# Nanobody design against a Lentilactobacillus DUF956 family protein

This site on a DUF956 family protein from Lentilactobacillus poses a problem of mixed chemistry. Phenylalanines and branched hydrocarbon side chains lie among amides and positive charges, so a binder must cover greasy surface without stranding polar groups. All structures and outcomes here are computational predictions, and none comes from an assay.

Target sequence: MNKLLKFQTHNPLNQFVEKQVNANLFVNQLTAMAGSLTLGNTGVEFERQFKNGFIQIPYSEIKSVEVQIIFKKFYRGIFIETNEGQRFNFVTSKTKDLVHVFNRKLPSGKVKRYVHKKKARQ

Starting nanobody: QVQLVESGGGLVQAGGSLRLSCAASGSSFRFLDIGWYRQAPGKQRDFLAVITFEDETKYADSVKGRFTISRDNAKNTAYLQMNSLKVEDTAVYYCAAINVASPGGEYWGQGTQVTVSS

Here is the predicted structure of the unmutated complex.
């Protein structure tokens, strides 16, 4: 279980919503958690559909956002890495809209394309 | 690791139909996004269609209305139904997959030949 995922009621991180989408959070290679992903004035909130559970990530805690593009043209998802080294894999068909918000909210250079890394050939 | 095998290619008259299959094995099919491409000799590989694990579909403009992508998760198989075939549809057809739960490189099948005669 991701240690930022919480199962109790919480105060909202955001006062204003800029974009809210349905998304799947992949907590490992076998488990997706469907929920609502909100980008607002202060950060990223994810709230699990039909079950308790939430994640709150202020923009100030984000080290990077890596954008997954599949089949060379489709914005498919994002990886959010926090300054403390946690990684979140959010998958949604609305990824391009999220990228627009992140580009406005994050310093230059923090939003980048995800590149699958293979071991380099010697 | 995902292995993909295409089938259903062949020779068909213009105006005819074919159904291609893409059978997947190895890793879980559940979180695969599956796409179809084609490549004619001397040309670049062209995107045709994608179906996501949520069953959302998108098509290239050149095939919209004629081709339909679908999936059967119980059979670990995706399909490309091709109708109203034209001579310019002649190509090797490839399926491709990405596991969105564990993103890496794309997995590709070996391809199946489709030849449309006038």
């Amino acid at each position: 279980m991701n240690k930022l995922l919480k199962f109790q009621t919480h105060n909202p991180l955001n006062q204003f919503v800029e974009k809210q989408v349905n998304a799947n959070l992949f907590v490992n290679q076998l488990t997706a958690m469907a929920g609502s992903l909100t980008l607002g004035n202060t950060g990223v909130e994810f709230e699990r559909q039909f079950k308790n559970g939430f994640i709150q990530i202020p923009y100030s805690e984000i080290k990077s956002v890596e954008v997954q593009i599949i089949f060379k043209k489709f914005y498919r998802g994002i990886f959010i890495e926090t300054n403390e080294g946690q990684r979140f894999n959010f998958v949604t068909s609305k990824t391009k809209d999220l990228v627009h918000v992140f580009n406005r909210k994050l310093p230059s250079g923090k939003v980048k394309r995800y590149v699958h890394k293979k071991k380099a050939r010697q | 690791q995902v292995q993909l095998v295409e089938s259903g290619g062949g020779l068909v008259q213009a105006g005819g139909s074919l159904r291609l299959s893409c059978a997947a094995s190895g890793s879980s099919f559940r979180f695969l996004d599956i796409g179809w491409y084609r490549q004619a000799p001397g040309k670049q590989r062209d995107f045709l269609a994608v179906i996501t694990f949520e069953d959302e579909t998108k098509y290239a403009d050149s095939v919209k209305g004629r081709f339909t992508i679908s999936r059967d998760n119980a059979k670990n198989t995706a399909y490309l139904q091709m109708n109203s075939l034209k001579v310019e549809d002649t190509a090797v057809y490839y399926c491709a997959a990405i596991n969105v739960a564990s993103p890496g490189g794309e997995y590709w099948g070996q391809g199946t030949q489709v030849t449309v005669s006038s």

Numbering runs sequentially along each chain, without an antibody scheme. Edits always refer to the binder. Each design is built on and compared with the baseline, the best design up to that point.

## CDR1 and CDR2 around target R76

Consider D33N+I98A, which is predicted to hurt binding. In CDR1, D33 rests against target I70 and forms a salt bridge with target R76. Neutral asparagine keeps the first contact but loses the bridge, a plausible cost. In CDR3, A98 still reaches target I70 and adds F71, while binder S102 loses its hydrogen bond to target Q29.

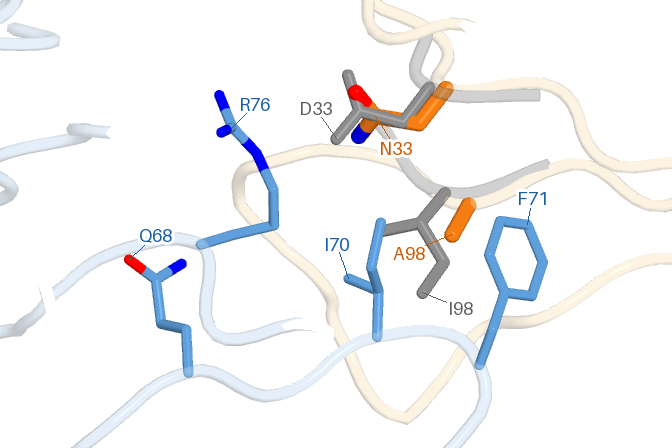
D33N+I98A near target I70, F71 and R76, with old side chains gray, new ones orange and target residues blue. Dashes in these pictures mark polar contacts in a single prediction; a bond that most other predictions lack is treated as absent in the text.

Following D33L+V50W, predicted binding is greatly reduced. The model cannot place this variant reliably, so its new contacts are unknown. Leucine has no charge to offer target R76, and tryptophan may be too bulky where CDR2's V50 meets target F71.

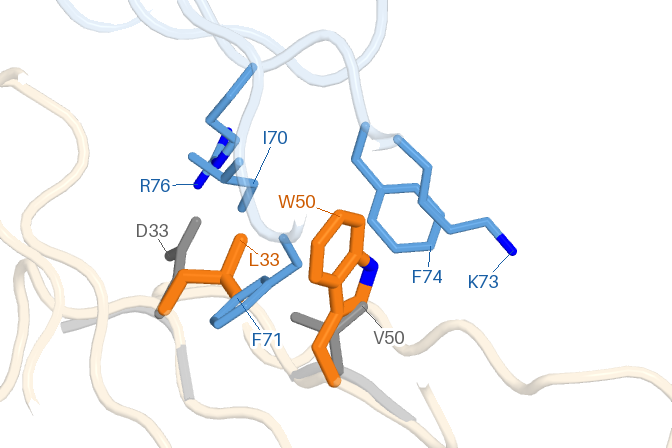
D33L+V50W laid onto the baseline pose, near target F71, F74 and R76.

For D33M+E56R+G105S, the prediction in brief is much worse, again without a dependable pose. Methionine removes the acid facing target R76. Arginine replaces CDR2's E56, which hydrogen-bonds to target S93, and brings positive charge to an already basic site. CDR3's G105 only grazes target H116.

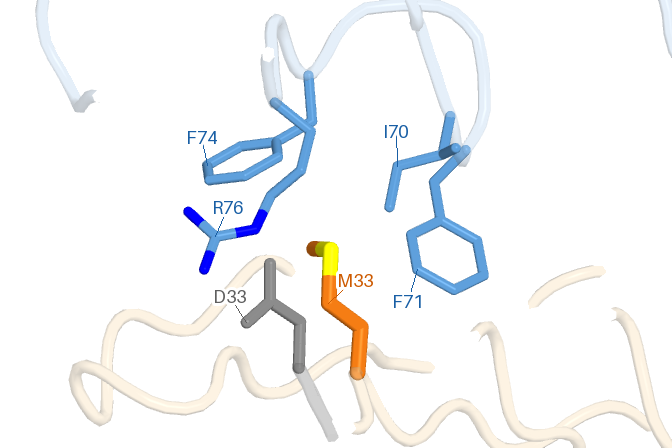
D33M near target I70, F71, F74 and R76.

The F53Y+E54W+A101W variant shows far poorer predicted binding. In CDR3, W101 spreads from alanine's contacts with target F26 and Q29 onto V27, N28, F79 and N89. In CDR2, Y53 hydrogen-bonds to target N24, but W54 trades a salt bridge with target R76 for contact with it and its neighbours. The added surface apparently cannot offset changes such as the lost charge pair. The starting design remains the baseline.

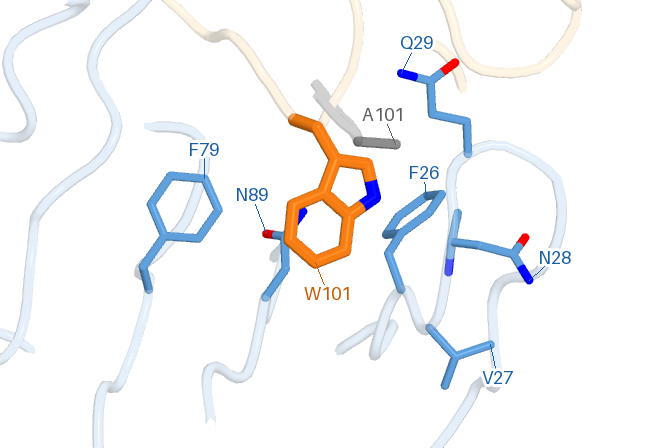
A101W near target F26, N28, Q29 and F79, with the old binder laid onto the new pose.

## The CDR3 loop and its neighbours

Take V100Q+A101L, which is predicted to help binding. Q100 keeps valine's contact with target F26 and hydrogen-bonds to target Q68, giving up target V91 and a backbone bond to N89. L101 extends alanine's reach to target L30 and T31. An amide partner and a longer hydrocarbon both plausibly suit this mixed surface, though their shares cannot be separated. Both edits enter the baseline.

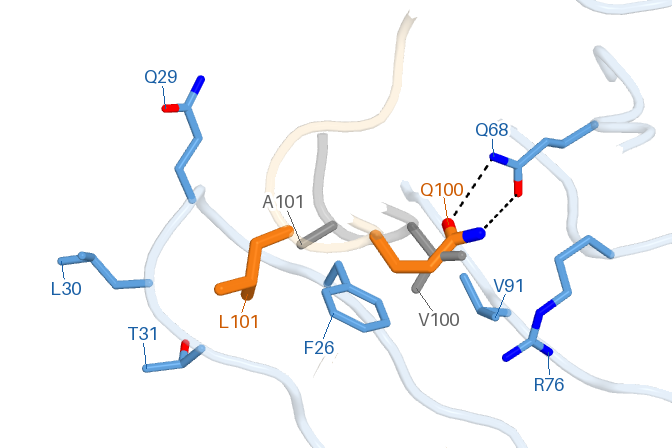
V100Q+A101L near target F26, Q29, L30, T31 and Q68.

With I34V+E54Y+I98V, computed binding drops sharply and no trustworthy pose emerges. The valines shorten CDR1's I34, which hardly meets target F71, and I98, which lies against target I70 and F71. Tyrosine removes the charge that E54 pairs with target R76, echoing the earlier tryptophan.

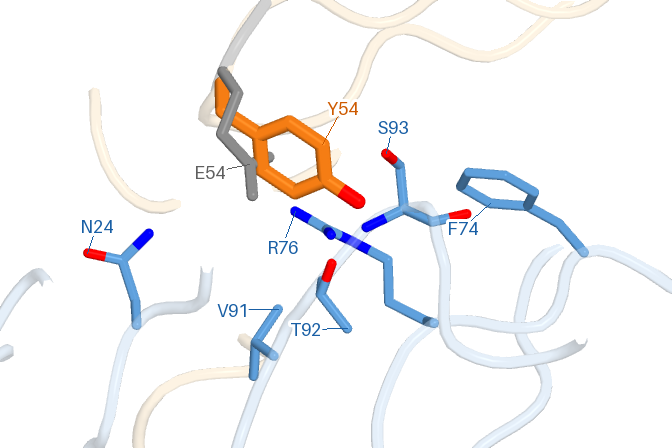
E54Y laid onto the baseline pose, near target N24, R76 and S93.

In a word, L101G+G104R+E106N is predicted to be neutral. Glycine gives up most of leucine's contact with target F26 and Q29 through T31, and N106 only brushes target F71, where glutamate rested. R104 now leans on target H116. That gain may offset the losses, or the lost contacts may matter little. The baseline stays.

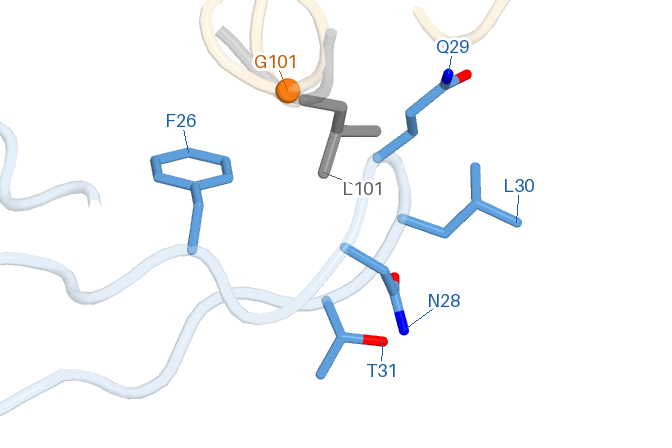
L101G near target F26, Q29, L30 and T31.

The I98A+S102N+G105Y variant shows better predicted binding and becomes the baseline. Y105 replaces glycine's backbone hydrogen bond to target H116 with contact along H116 and K119, where a ring can lie against histidine and lysine's hydrocarbon stem. N102 also meets target H116, whereas serine only skimmed Q29. A98 keeps target I70 but leaves F71, and binder Q100 exchanges its bond to target Q68 for a backbone bond to N89.

Since I98A is acceptable here, D33N looks the likelier liability in the first design, although the backgrounds differ.

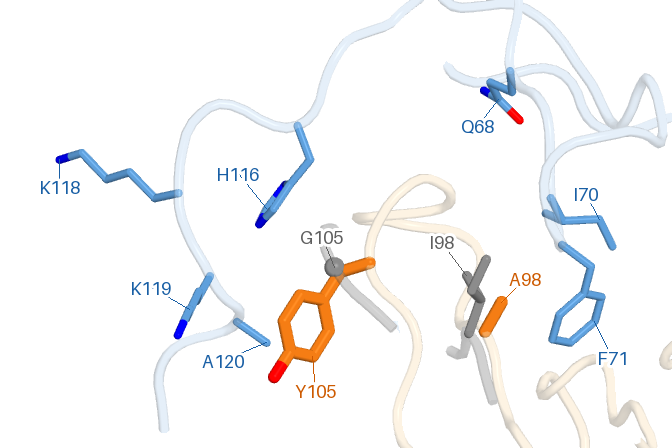
G105Y and I98A near target I70, F71, H116 and K119.

## Contacts around target F26

Consider F31S+I34P+G35R, which is expected to hurt binding badly. The complex cannot be modelled with confidence. Serine removes the CDR1 ring that covers target F26, L30 and A32. Positions 34 and 35 scarcely reach target F71, but proline and a long arginine could disturb the binder's own fold.

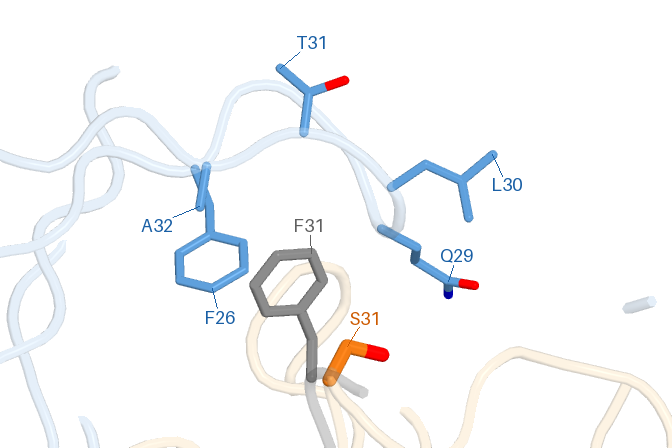
F31S laid onto the baseline pose, near target F26, L30 and A32.

Following F53N+P103K+E106N, predicted binding falls steeply, and the pose is unresolved. Asparagine removes the ring lying against target N24, F26, R76 and V91. Lysine replaces a rigid CDR3 proline nestled against target Q68, F79 and Y114. E106's hydrogen bond to the target F71 backbone is also at risk, but E106N appeared in the neutral design, so the other edits are stronger suspects.

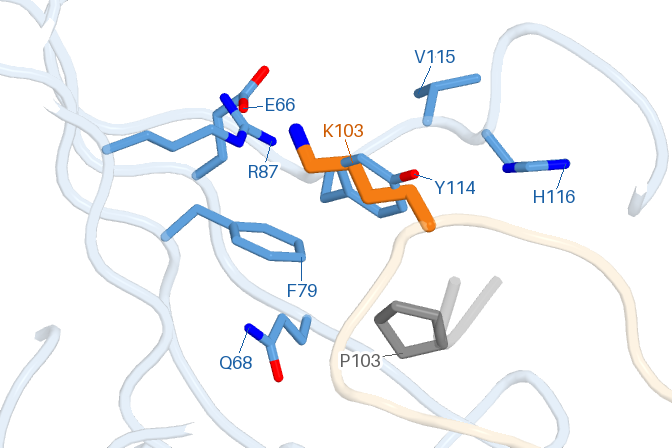
P103K laid onto the baseline pose, near target Q68, F79 and Y114.

For K58H+N99Y+Q100V, the computed verdict is much worse, with no credible placement. CDR2's K58 lies along target F74, N99 has little contact with target Q29, and Q100 meets target F26, V91 and N89. Valine worked at position 100 in the starting model, so shortening K58 or enlarging N99 may be the greater problem.

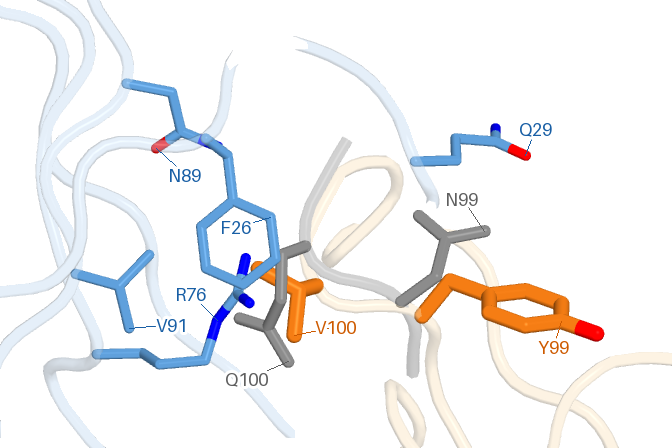
Q100V and N99Y laid onto the baseline pose, near target F26, Q29 and N89.

The F53H+A98V variant shows much poorer predicted binding. H53 hydrogen-bonds to target N24 and R76 and keeps F26, but loses V91. V98 adds target F71 and H116 to alanine's contact with I70. Elsewhere, binder F31 leaves target L30, and Q100 swaps its backbone bond to target N89 for a bond to Q68. New hydrogen bonds may be poor compensation for a nonpolar ring, though the contacts hardly explain so large a drop.

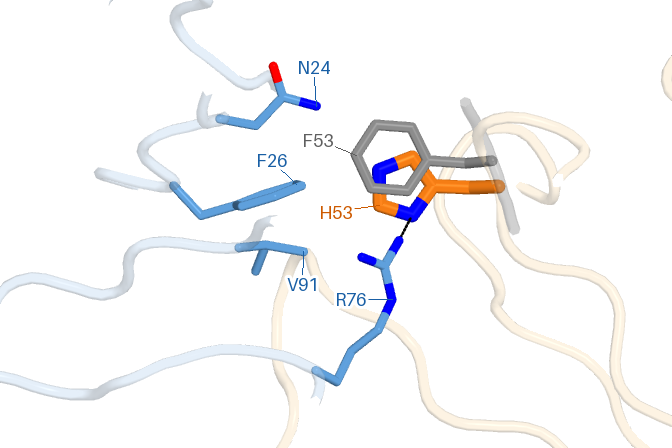
F53H near target N24, F26, R76 and V91.

Take F53Y+A96F+Y105K, which is predicted to hurt binding severely. Y53 keeps target F26 and V91 and hydrogen-bonds to N24, but no longer lies against R76. In CDR3, F96 meets only target F71, as alanine did. K105 loses target K119 and nearly all contact with H116, perhaps because a positive side chain is unwelcome beside this lysine-rich stretch.

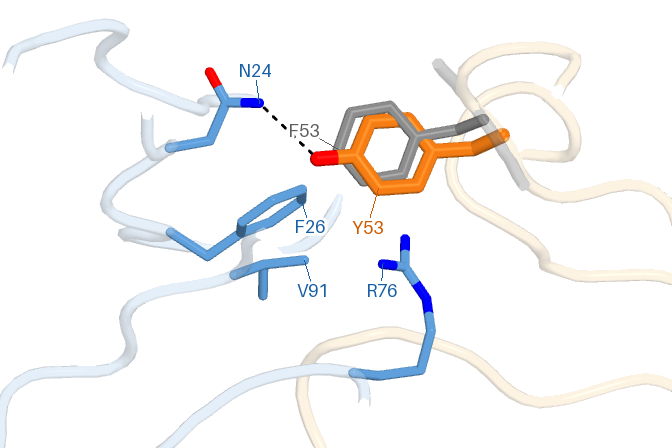
F53Y near target N24, F26, R76 and V91.

After F31Y+Q100V+Y105I, modelled binding is far weaker. Y31 keeps target F26 but exchanges L30 and A32 for Q29, suggesting that its hydroxyl suits the nonpolar patch poorly. V100 trades target V91 for R76, while binder T52 and F53 lose their contact with that arginine. I105 retains target H116 but not K119. The baseline is unchanged.

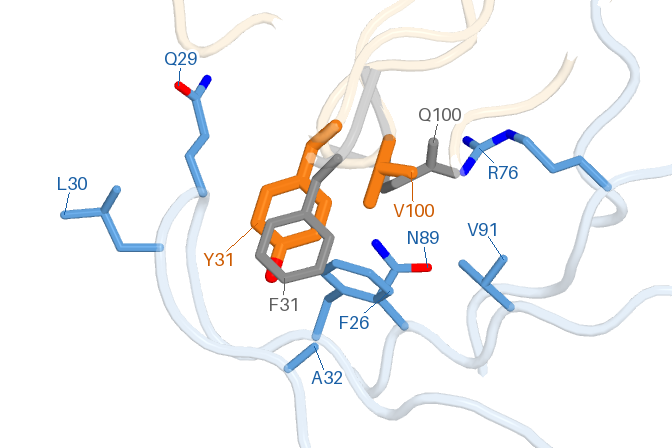
Q100V and F31Y near target F26, L30, A32 and R76.

## Target F71 and the flanking surface

For G35A+T57R+N99T, the prediction in a word is better. A35 sets a methyl group against target F71, which glycine only grazed. Binder A98 also gains that ring as framework Y37 leaves it, and framework F47 picks up target K73. Neither R57 in CDR2 nor T99 touches the target consistently. A snugger fit around target F71 is a reasonable explanation, but indirect effects of the other edits are possible. All three join the baseline.

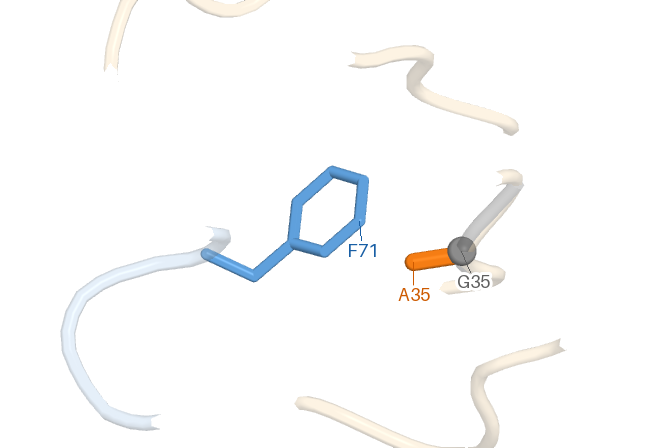
G35A beside target F71.

The D33N+P103R+Y105W variant shows far poorer predicted binding and has no reliable pose. It removes the charge that D33 pairs with target R76, replaces the proline against target F79 and Y114, and enlarges the ring beside target H116 and K119. D33N previously left a pose intact, so the CDR3 edits probably add to the damage.

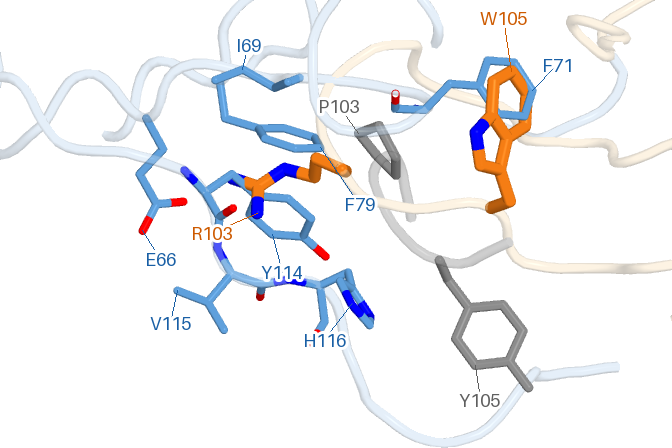
P103R+Y105W laid onto the baseline pose, near target F79, Y114 and H116.

Consider D33E+E54W+L101Y, which is expected to hurt binding greatly. Its placement is too uncertain to read. Glutamate keeps the charge at position 33 but lengthens its reach, while tryptophan removes E54's acid, so both bridges to target R76 may suffer. Tyrosine adds bulk where L101 meets target N28 and Q29.

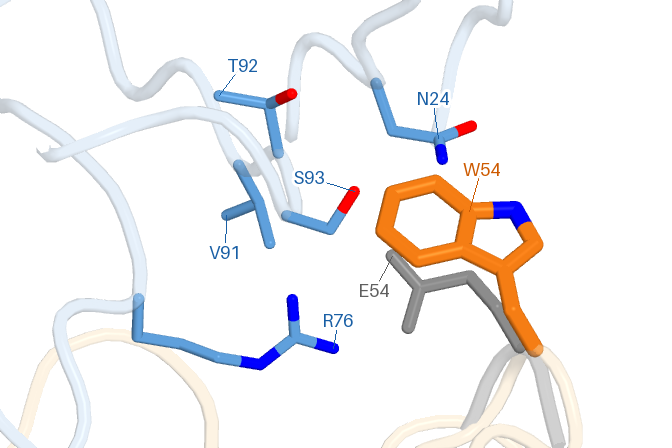
E54W laid onto the baseline pose, near target N24, R76 and V91.

Following V50T+P103D+Y105V, predicted binding is much reduced, and the model settles on no clear pose. Threonine puts a hydroxyl where V50 touches target F71 and F74. Aspartate brings charge to proline's aromatic surroundings at target F79 and Y114, and valine is probably too short to span target H116 and K119.

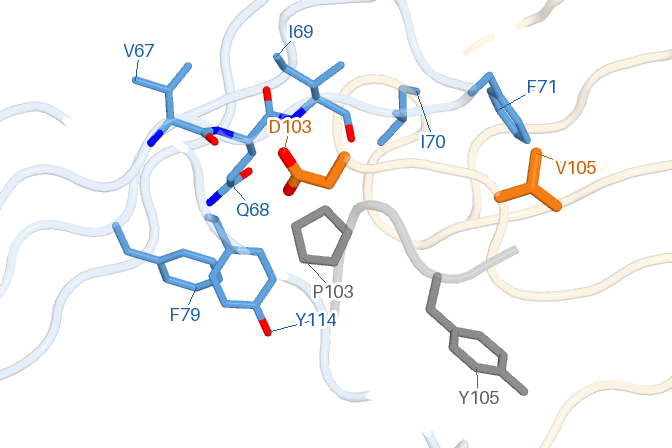
P103D+Y105V laid onto the baseline pose, near target Q68, F79 and Y114.

## The interface as a whole

The best design carries G35A+T57R+I98A+N99T+V100Q+A101L+S102N+G105Y. Its predicted binding is far better than that of the start, and its interface is modelled confidently.

Final nanobody: QVQLVESGGGLVQAGGSLRLSCAASGSSFRFLDIAWYRQAPGKQRDFLAVITFEDERKYADSVKGRFTISRDNAKNTAYLQMNSLKVEDTAVYYCAAATQLNPGYEYWGQGTQVTVSS

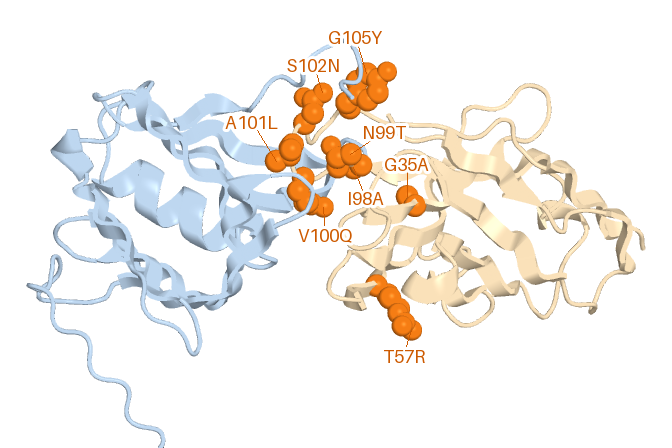
The final complex, with the target pale blue, the binder pale orange and side chains that differ from the start as orange spheres.

Every design combines edits, so preferences at single positions are inferences. The predictions favor acids at binder D33 and E54, both paired with target R76. They also favor phenylalanine at binder 31 and 53, around target F26. Around target I70, F71 and F74, compact nonpolar side chains fit: A35, V50, A96 and A98, supported by F47 and the stem of K58.

In CDR3, the predictions favor Q100 against target F26, P103 against target F79 and Y114, and N102 with Y105 along the target stretch from Y114 to K119. L101 and E106 seem more negotiable.

The changes to avoid are removing either acid facing target R76, making binder F31 or F53 more polar, putting a charge in place of P103, giving up the Y105 ring, and crowding target F71 with bulky side chains. Extra contacts alone do not assure better predicted binding.